Designing a nanobody against a Planctomycetota GAF domain protein

The target is a GAF domain-containing protein from a Planctomycetota bacterium: MSRDALVPSLPDDFREAWSLVVAGSHDRVEEVMSSLLSATGARAVGWWRRIGDELEQLSFRAVADMPQEVQLGFMAATGRVPLSRVDLGCVRAAAELRPVVAREDAGQRGLSGSASWLERFGASQSLALPIVRSGNVIGVVAIATADTFDERSPIWTTLAAIVAELSSE

The starting nanobody, numbered sequentially rather than by an antibody scheme, is: QVQLQESGGGLVQPGGSLRLSCAASGSIFSRNIIGWYRQVPGKERELVATIMGNGMTYFADSARGRFTISRGNAKNTVYLQMNNLKPEDTAVYYCWSAPEGDPEDRTWGQGTQVTVSS

Predicted complex (target, then binder):
Amino acid sequence: MSRDALVPSLPDDFREAWSLVVAGSHDRVEEVMSSLLSATGARAVGWWRRIGDELEQLSFRAVADMPQEVQLGFMAATGRVPLSRVDLGCVRAAAELRPVVAREDAGQRGLSGSASWLERFGASQSLALPIVRSGNVIGVVAIATADTFDERSPIWTTLAAIVAELSSE
Amino acid sequence: QVQLQESGGGLVQPGGSLRLSCAASGSIFSRNIIGWYRQVPGKERELVATIMGNGMTYFADSARGRFTISRGNAKNTVYLQMNNLKPEDTAVYYCWSAPEGDPEDRTWGQGTQVTVSS
Repeated sequence: MSRDALVPSLPDDFREAWSLVVAGSHDRVEEVMSSLLSATGARAVGWWRRIGDELEQLSFRAVADMPQEVQLGFMAATGRVPLSRVDLGCVRAAAELRPVVAREDAGQRGLSGSASWLERFGASQSLALPIVRSGNVIGVVAIATADTFDERSPIWTTLAAIVAELSSE
Repeated sequence: QVQLQESGGGLVQPGGSLRLSCAASGSIFSRNIIGWYRQVPGKERELVATIMGNGMTYFADSARGRFTISRGNAKNTVYLQMNNLKPEDTAVYYCWSAPEGDPEDRTWGQGTQVTVSS
């Protein structure tokens, strides 16, 4: 258990939500995503599962002051997205099996899709972490924040703990 | 080519219910994003509810818990069930649709008036 996590119970809550998703129910998805958004103070959070060569969005939550058209646009653009769209941080994390950070210079780093969305979100940074089981990506959790942070931040630690819990078994 | 037709609007008292329908014409548009916007004259259009091709739904905070959205894919129809209506829900409700992955390619319905008044 990470000592620096913002909400120590959240990894278990995500595992329970995922178990329900596997059984065909999304009953707890919005609850756990709302908790992640609130606990981190992020501008937006997203959760995807892998289906074949695509990511399918399970949830996207954003702060109340984010324009609804921005929220709708992102949900639609990333609702179902091929793993070839590596200009998006969530996709690149899944495709390359590693954390992906995007900041304001993301377009210069081959993350032009993320750069566009960061601007629309009013965010300075996103982090996407792949959920990996037995060497295979099964999903991605991502967060976008107004301020930048690194791997020592409680925000990073919290997301990493969630992904570690979902990656076990 | 997709065409959308709304129905089910009308006058209702506070606390009442209405069911809006959006019928879509065209083949295999059951995968489209389909949703509802509402607009009060002089205000910005507000997203109310959306249902994605994979069944994921979105609700504005003002609608969450009171409204439900469902898709009858065999009929290419989406329903918005509105319960516990309030005067603030008075608006023209527009159905809209867009292809998966291309949310800017929107088709809009003509709108249906919902009026909540005693």

Every structure here is computed, and every verdict on binding comes from a prediction rather than a measurement.

Suppose we pass over the mutant with N54H, Y58V and P103K. Would we miss a better binder? No, predicted binding declines. In the starting design, our template, Asn54 of CDR2 rests against the target's Glu56 and hydrogen-bonds to its Gln57 backbone, while the binder's Tyr58 and Pro103 meet the target's Met75 and Ala76, respectively. The mutant cannot be placed reliably, and no single substitution can be blamed.

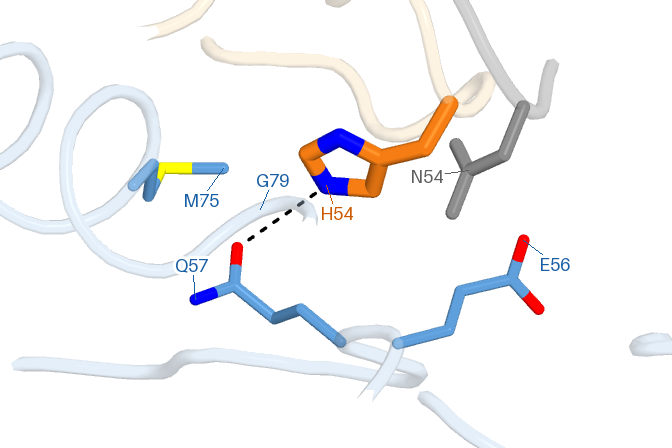
N54H beside target residues Glu56, Gln57, Met75 and Gly79, with the old side chain gray, the new one orange and the target's residues blue. Throughout, dashed lines are the polar contacts of just the one model drawn; the description keeps to bonds found in a majority of the models.

In which direction does Y58D push binding? Downward, the prediction says. The binder's Tyr58 lies against the target's Met75, and with aspartate there no convincing complex forms. A short, charged side chain is probably a poor replacement for an aromatic ring beside methionine.

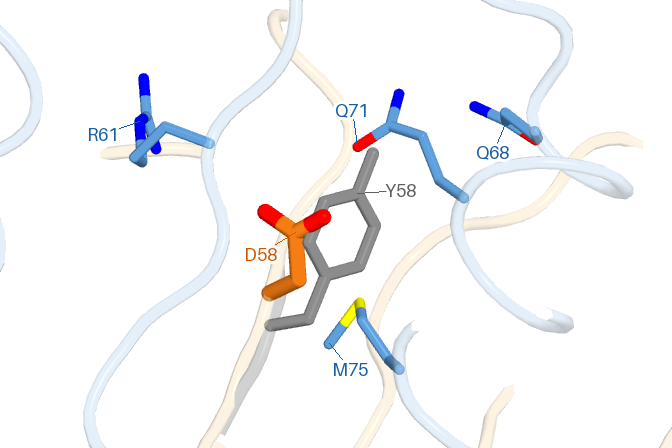
Y58D with the target's Arg61, Gln68, Gln71 and Met75.

What is the predicted effect of I33T? Negative. Ile33 in CDR1 makes a nonpolar contact with the target's Ala76, and the mutant has no dependable pose. Threonine, smaller and more polar, may give up packing that this template needs.

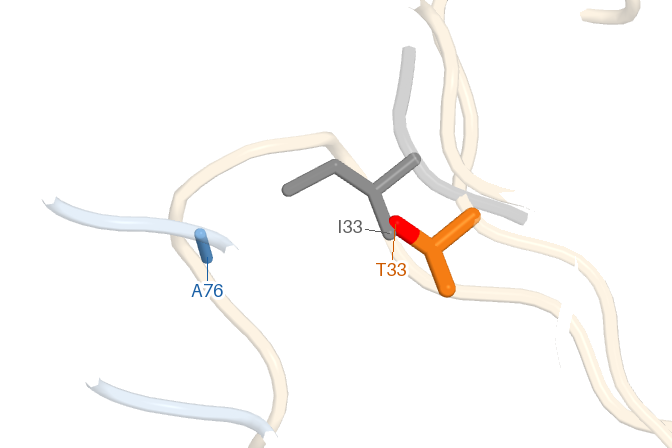
I33T next to the target's Ala76.

Do N54R and R106K together help or harm? They harm modelled binding. The template's Asn54 hydrogen-bonds to a target strand, and its Arg106 in CDR3 forms a salt bridge with the target's Glu69. Lysine keeps that positive charge, and arginine at 54 might seem suited to the target's Glu56, yet the mutant finds no clear placement. Either substitution could be responsible.

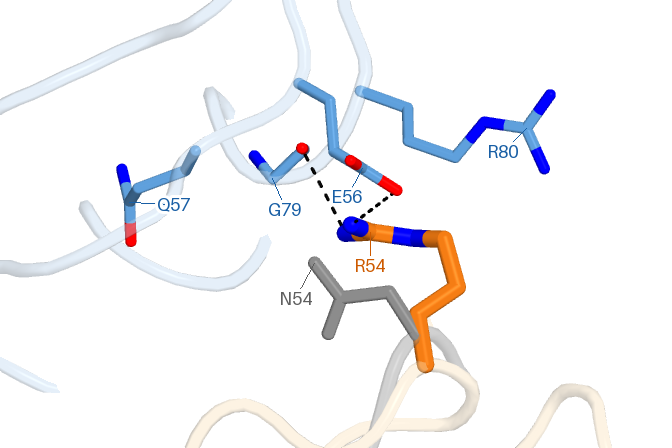
N54R among the target's Glu56, Gln57, Gly79 and Arg80.

If the template acquires I33T, T50N and N54P, which way does binding move? We expect it to fall. Before the change, the binder's Ile33 meets the target's Ala76, Thr50 grazes its Leu72, and Asn54 bonds to its Gln57 backbone. Proline cannot donate a hydrogen bond and restricts the loop, but with an uncertain pose and several substitutions, that is only a possible cause.

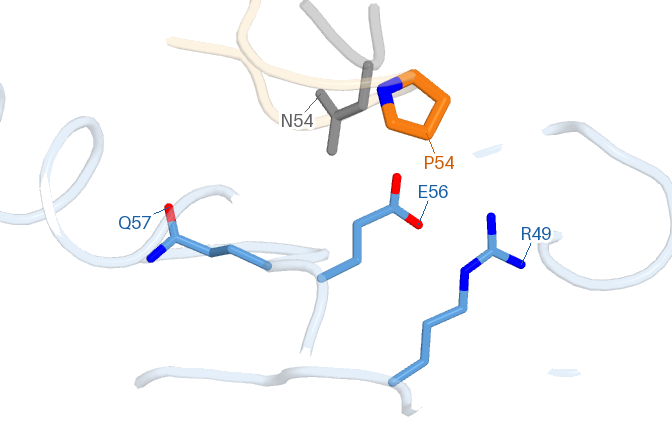
N54P with the target's Arg49, Glu56 and Gln57.

True or false: the G101S mutant binds less tightly than the template? True, as computed. Gly101 in CDR3 only brushes the target's Ala76, so the contacts do not explain why the mutant lacks a reliable pose. Perhaps the loop needs glycine's backbone freedom.

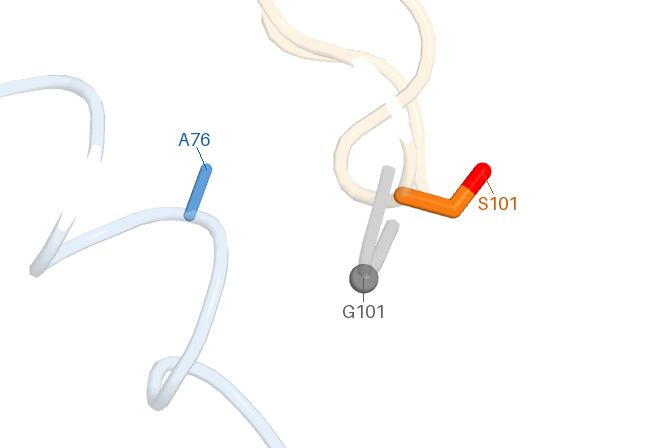
G101S near the target's Ala76.

Suppose we pass over I33T combined with M52F. Would we miss a better binder? Yes, it is predicted to bind better, and it becomes the template. The binder's Met52 lies against the target's Met75, whereas Phe52 spreads across Leu72, Met75 and Ala76 on that helix. Thr33 hardly reaches the target's Ala76. Elsewhere, the binder's Arg31 gains contact with the target's Arg80 and Asn54 gains a hydrogen bond to its Gly79 backbone, while the binder's Trp96 leaves Leu72. Since I33T alone is unfavorable, the ring covering this nonpolar patch is the likely source of the gain.

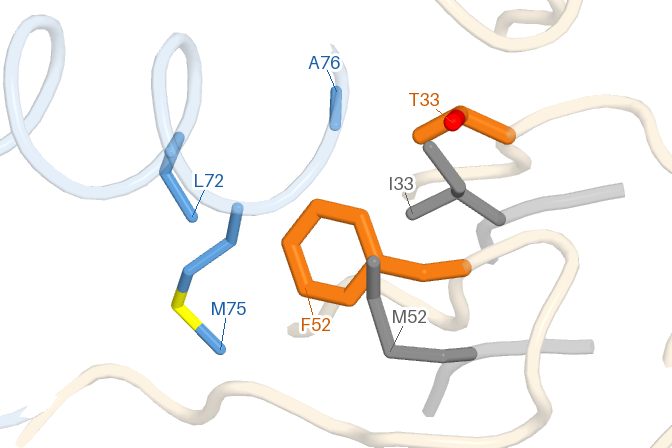
M52F and I33T with the target's Leu72, Met75 and Ala76.

In which direction does F52Y push binding? Steeply downward in the prediction. Phe52 sits on the target's nonpolar helix face, and adding just a hydroxyl leaves no trustworthy complex. That oxygen may lack room, or may be buried without a hydrogen-bonding partner.

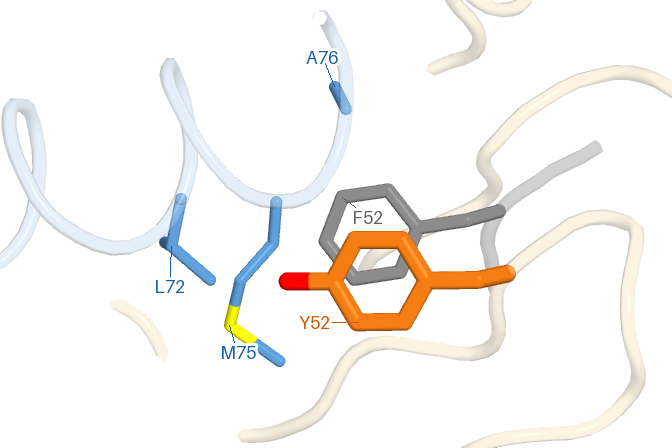
F52Y beside the target's Leu72, Met75 and Ala76.

What is the computed effect of F52I, N54T and P103V together? Positive, and all three pass into the template. Ile52 keeps only the target's Ala76 from the patch that phenylalanine covers. Thr54 gives up asparagine's hydrogen bonds to the target backbone and lies against the target's Glu56 and Arg80. Val103 meets the target's Leu72 and Gly73, where proline meets Ala76. The set gains despite thinner contact at 52, though this comparison cannot divide the credit.

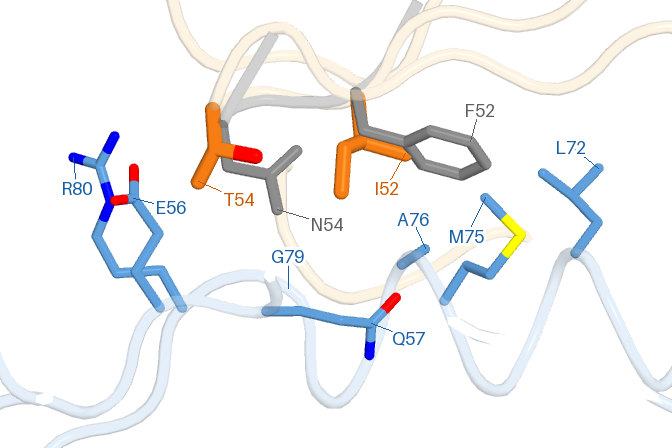
N54T and F52I with the target's Glu56, Gln57, Leu72, Met75, Ala76, Gly79 and Arg80.

Does R106D help or harm? It harms predicted binding severely. The binder's Arg106 pairs with the target's Glu69, and the mutant has no credible pose. Aspartate would put a negative charge near another, presumably turning attraction into repulsion.

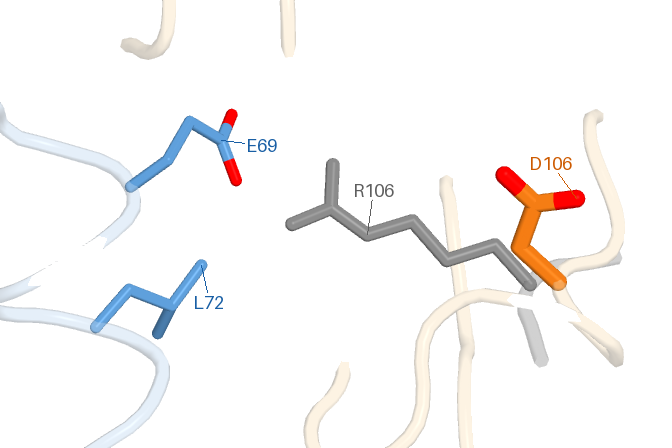
R106D laid onto the earlier design's pose, with the target's Glu69 and Leu72.

If the template acquires I52F, which way does binding move? Sharply upward, by the prediction, and this mutant becomes the template. Where Ile52 reaches only the target's Ala76, Phe52 again covers Leu72 and Met75 as well, and the binder's Thr54 settles against the target's Gly79. This isolates the value of phenylalanine, whose broad ring seems to match the helix surface. It also suggests that the earlier trio gains in spite of F52I: a favorable set can hide a costly member.

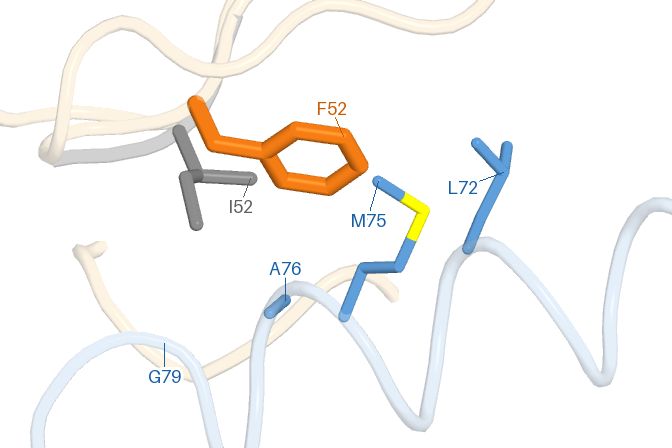
I52F with the target's Leu72, Met75, Ala76 and Gly79.

True or false: M56R loosens the template's hold? True, modelled binding weakens. The binder's Met56 nestles between the target's Met75 and its strand residues Gln57, Leu58 and Ser59. Arg56 stays against Leu58, gaining a salt bridge to the target's Glu30 and hydrogen bonds to Gln57 and the Leu58 backbone. But it leaves Ser59 and Met75, and the binder's Arg31 and Leu47 lose their packing against the target's Arg80 and Gln68. The new polar bonds apparently do not repay the lost packing and the cost of shedding water.

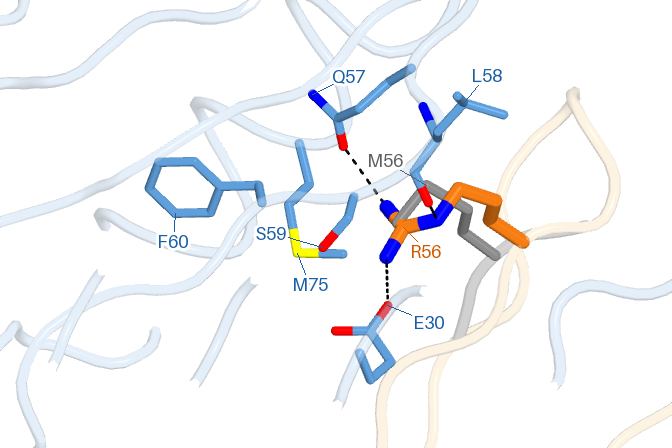
M56R with the target's Glu30, Gln57, Leu58, Ser59, Phe60 and Met75.

Suppose we pass over T33S with Y58A. Would we miss a better binder? No, predicted binding falls a long way. In this template Tyr58 lies along the target's Gln68, Gln71, Leu72 and Met75, and alanine retains only Met75. Ser33 loses threonine's faint touch on the target's Ala76. New contacts from the binder's Trp96 and Val103 do not compensate. The missing ring is the likelier cause, although it is not tested separately here.

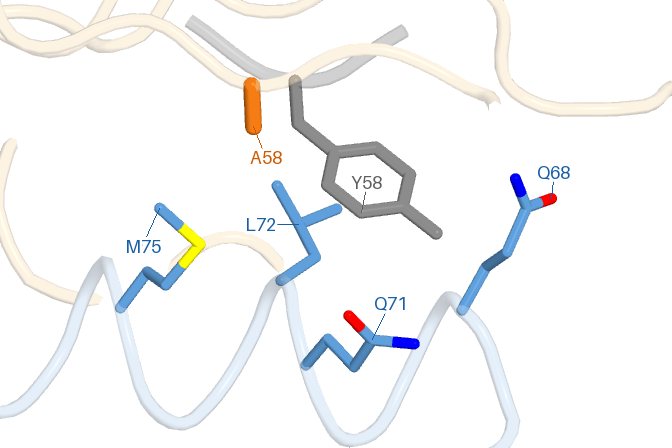
Y58A with the target's Gln68, Gln71, Leu72 and Met75.

In which direction do T57S, Y58L and V103F push binding? Downward, as modelled. Binder position 57 only skims the target's Met75 with either side chain. Leu58 keeps the target's Gln71, Leu72 and Met75 but misses Gln68, while Phe103 adds the target's Gly73 to Leu72, and the binder's Trp96 returns to Leu72. Leucine's shorter reach may matter, but these mixed changes do not clearly explain the decline.

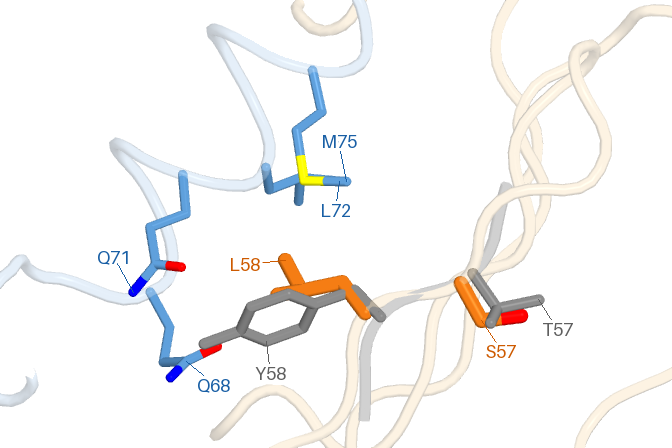
Y58L and T57S with the target's Gln68, Gln71, Leu72 and Met75.

What is the expected effect of R31W with D102V? Strongly negative. The binder's Arg31 lies against the target's Arg80 despite their like charges. Tryptophan removes that repulsion but scarcely makes contact, and the binder's Thr54 loses the target's Gly79. Binder position 102 merely grazes the target's Ala76 before and after. Lost packing or an altered CDR3 loop could contribute, and we cannot separate them.

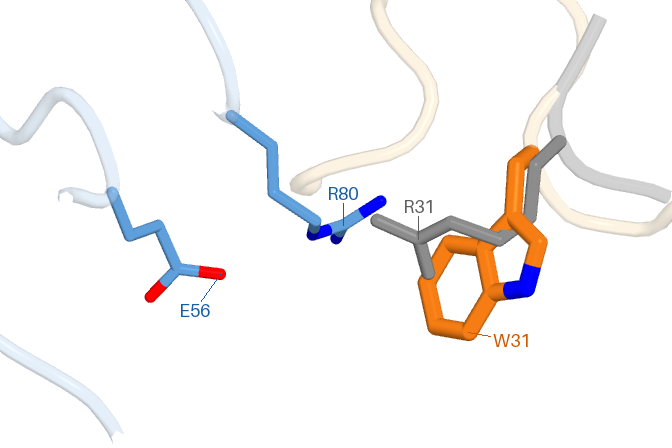
R31W beside the target's Glu56 and Arg80.

Does F52L help or harm? It greatly harms computed binding. Leu52 holds the target's Met75 and Ala76 but not Leu72. The binder's Arg31, Thr54 and Tyr58 also lose the target's Arg80, Gly79 and Leu72, respectively, although its Leu47 gains a backbone hydrogen bond to the target's Gln68 and its Trp96 meets Leu72. Being hydrophobic is evidently not enough, and the ring may help seat its neighbors.

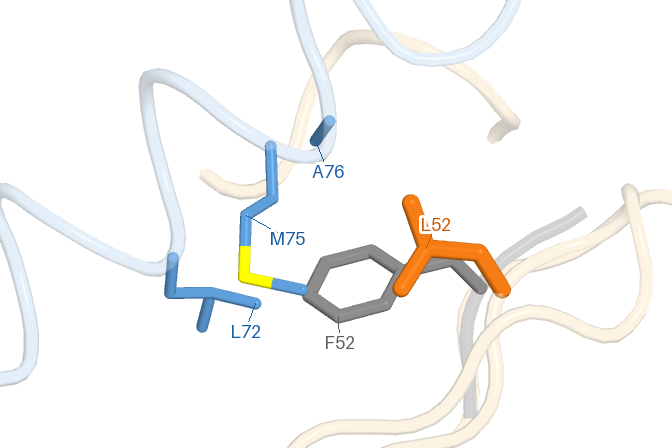
F52L against the target's Leu72, Met75 and Ala76.

If the template acquires F52A and D102S, which way does binding move? Far downward, the prediction says. Ala52 makes no lasting contact, the nanobody shifts, and its Tyr58 slips off the target's Gln71 and Leu72. Ser102, like aspartate, only brushes the target's Ala76, so uncovering the helix at 52 is the more plausible cause.

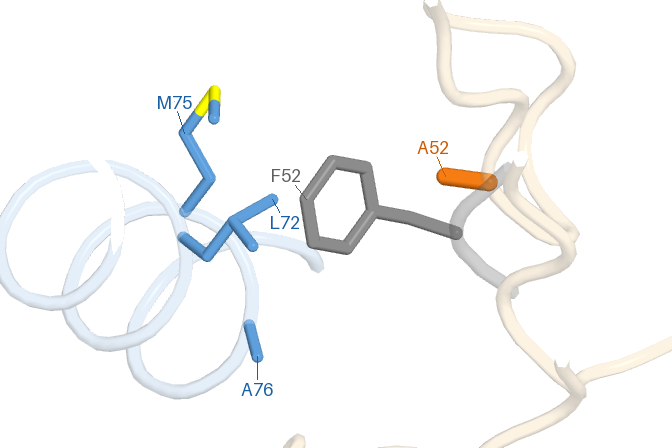
F52A with the target's Leu72, Met75 and Ala76.

True or false: the G101P mutant binds less tightly than the template? True, in the prediction. Gly101 lightly touches the target's Ala76 and Ala77. Proline presses against Ala77, and the binder's Gly53 gains a backbone hydrogen bond to the target's Arg80. However, the binder's Glu100 loses its salt bridge to Arg80, and Val103 leaves the target's Leu72. As with serine, replacing glycine may disturb the shape of CDR3.

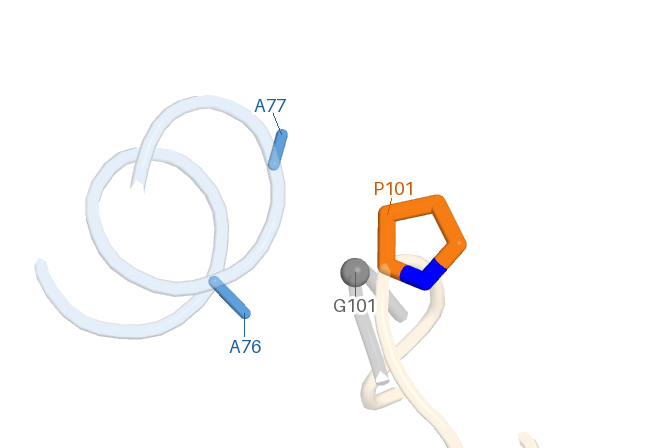
G101P near the target's Ala76 and Ala77.

The best design carries I33T, M52F, N54T and P103V, has a confidently modelled interface, and is predicted to bind far better than the start: QVQLQESGGGLVQPGGSLRLSCAASGSIFSRNTIGWYRQVPGKERELVATIFGTGMTYFADSARGRFTISRGNAKNTVYLQMNNLKPEDTAVYYCWSAPEGDVEDRTWGQGTQVTVSS

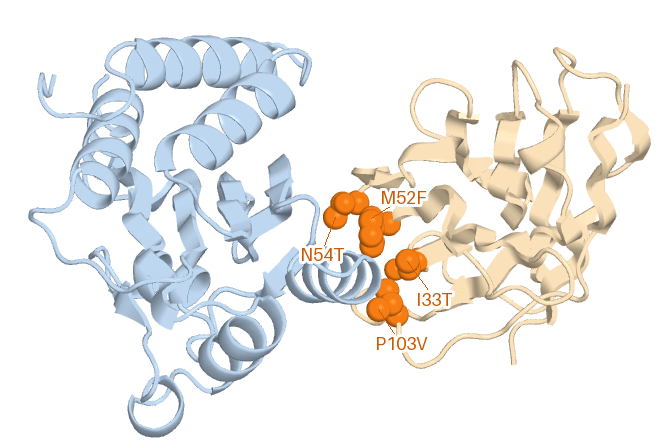
The whole final complex, target pale blue and binder pale orange, with side chains that differ from the start as orange spheres.

So what does this target want? Above all, the predictions favor aromatic cover for its helix around Leu72, Met75 and Ala76. Binder position 52 does best with phenylalanine, while tyrosine, isoleucine and leucine each fare far worse. Tyr58 extends that cover toward the target's Gln68, and every mutant replacing it declines. Met56 links the target's helix and strand with a flexible, nonpolar side chain, and the binder's Leu47 and Thr50 add packing at Leu72.

Around that core, the predictions favor a positive Arg106 facing the target's Glu69, which also hydrogen-bonds to the binder's Tyr37, and they keep Glu100 and Arg31 beside the target's Arg80. Compact Thr54 and Val103 fit well, though neither is tested alone, and Thr33 may simply be a passenger. The predictions argue against reversing the charge at 106, replacing Gly101, or trading the packing at 56 for extra polar bonds.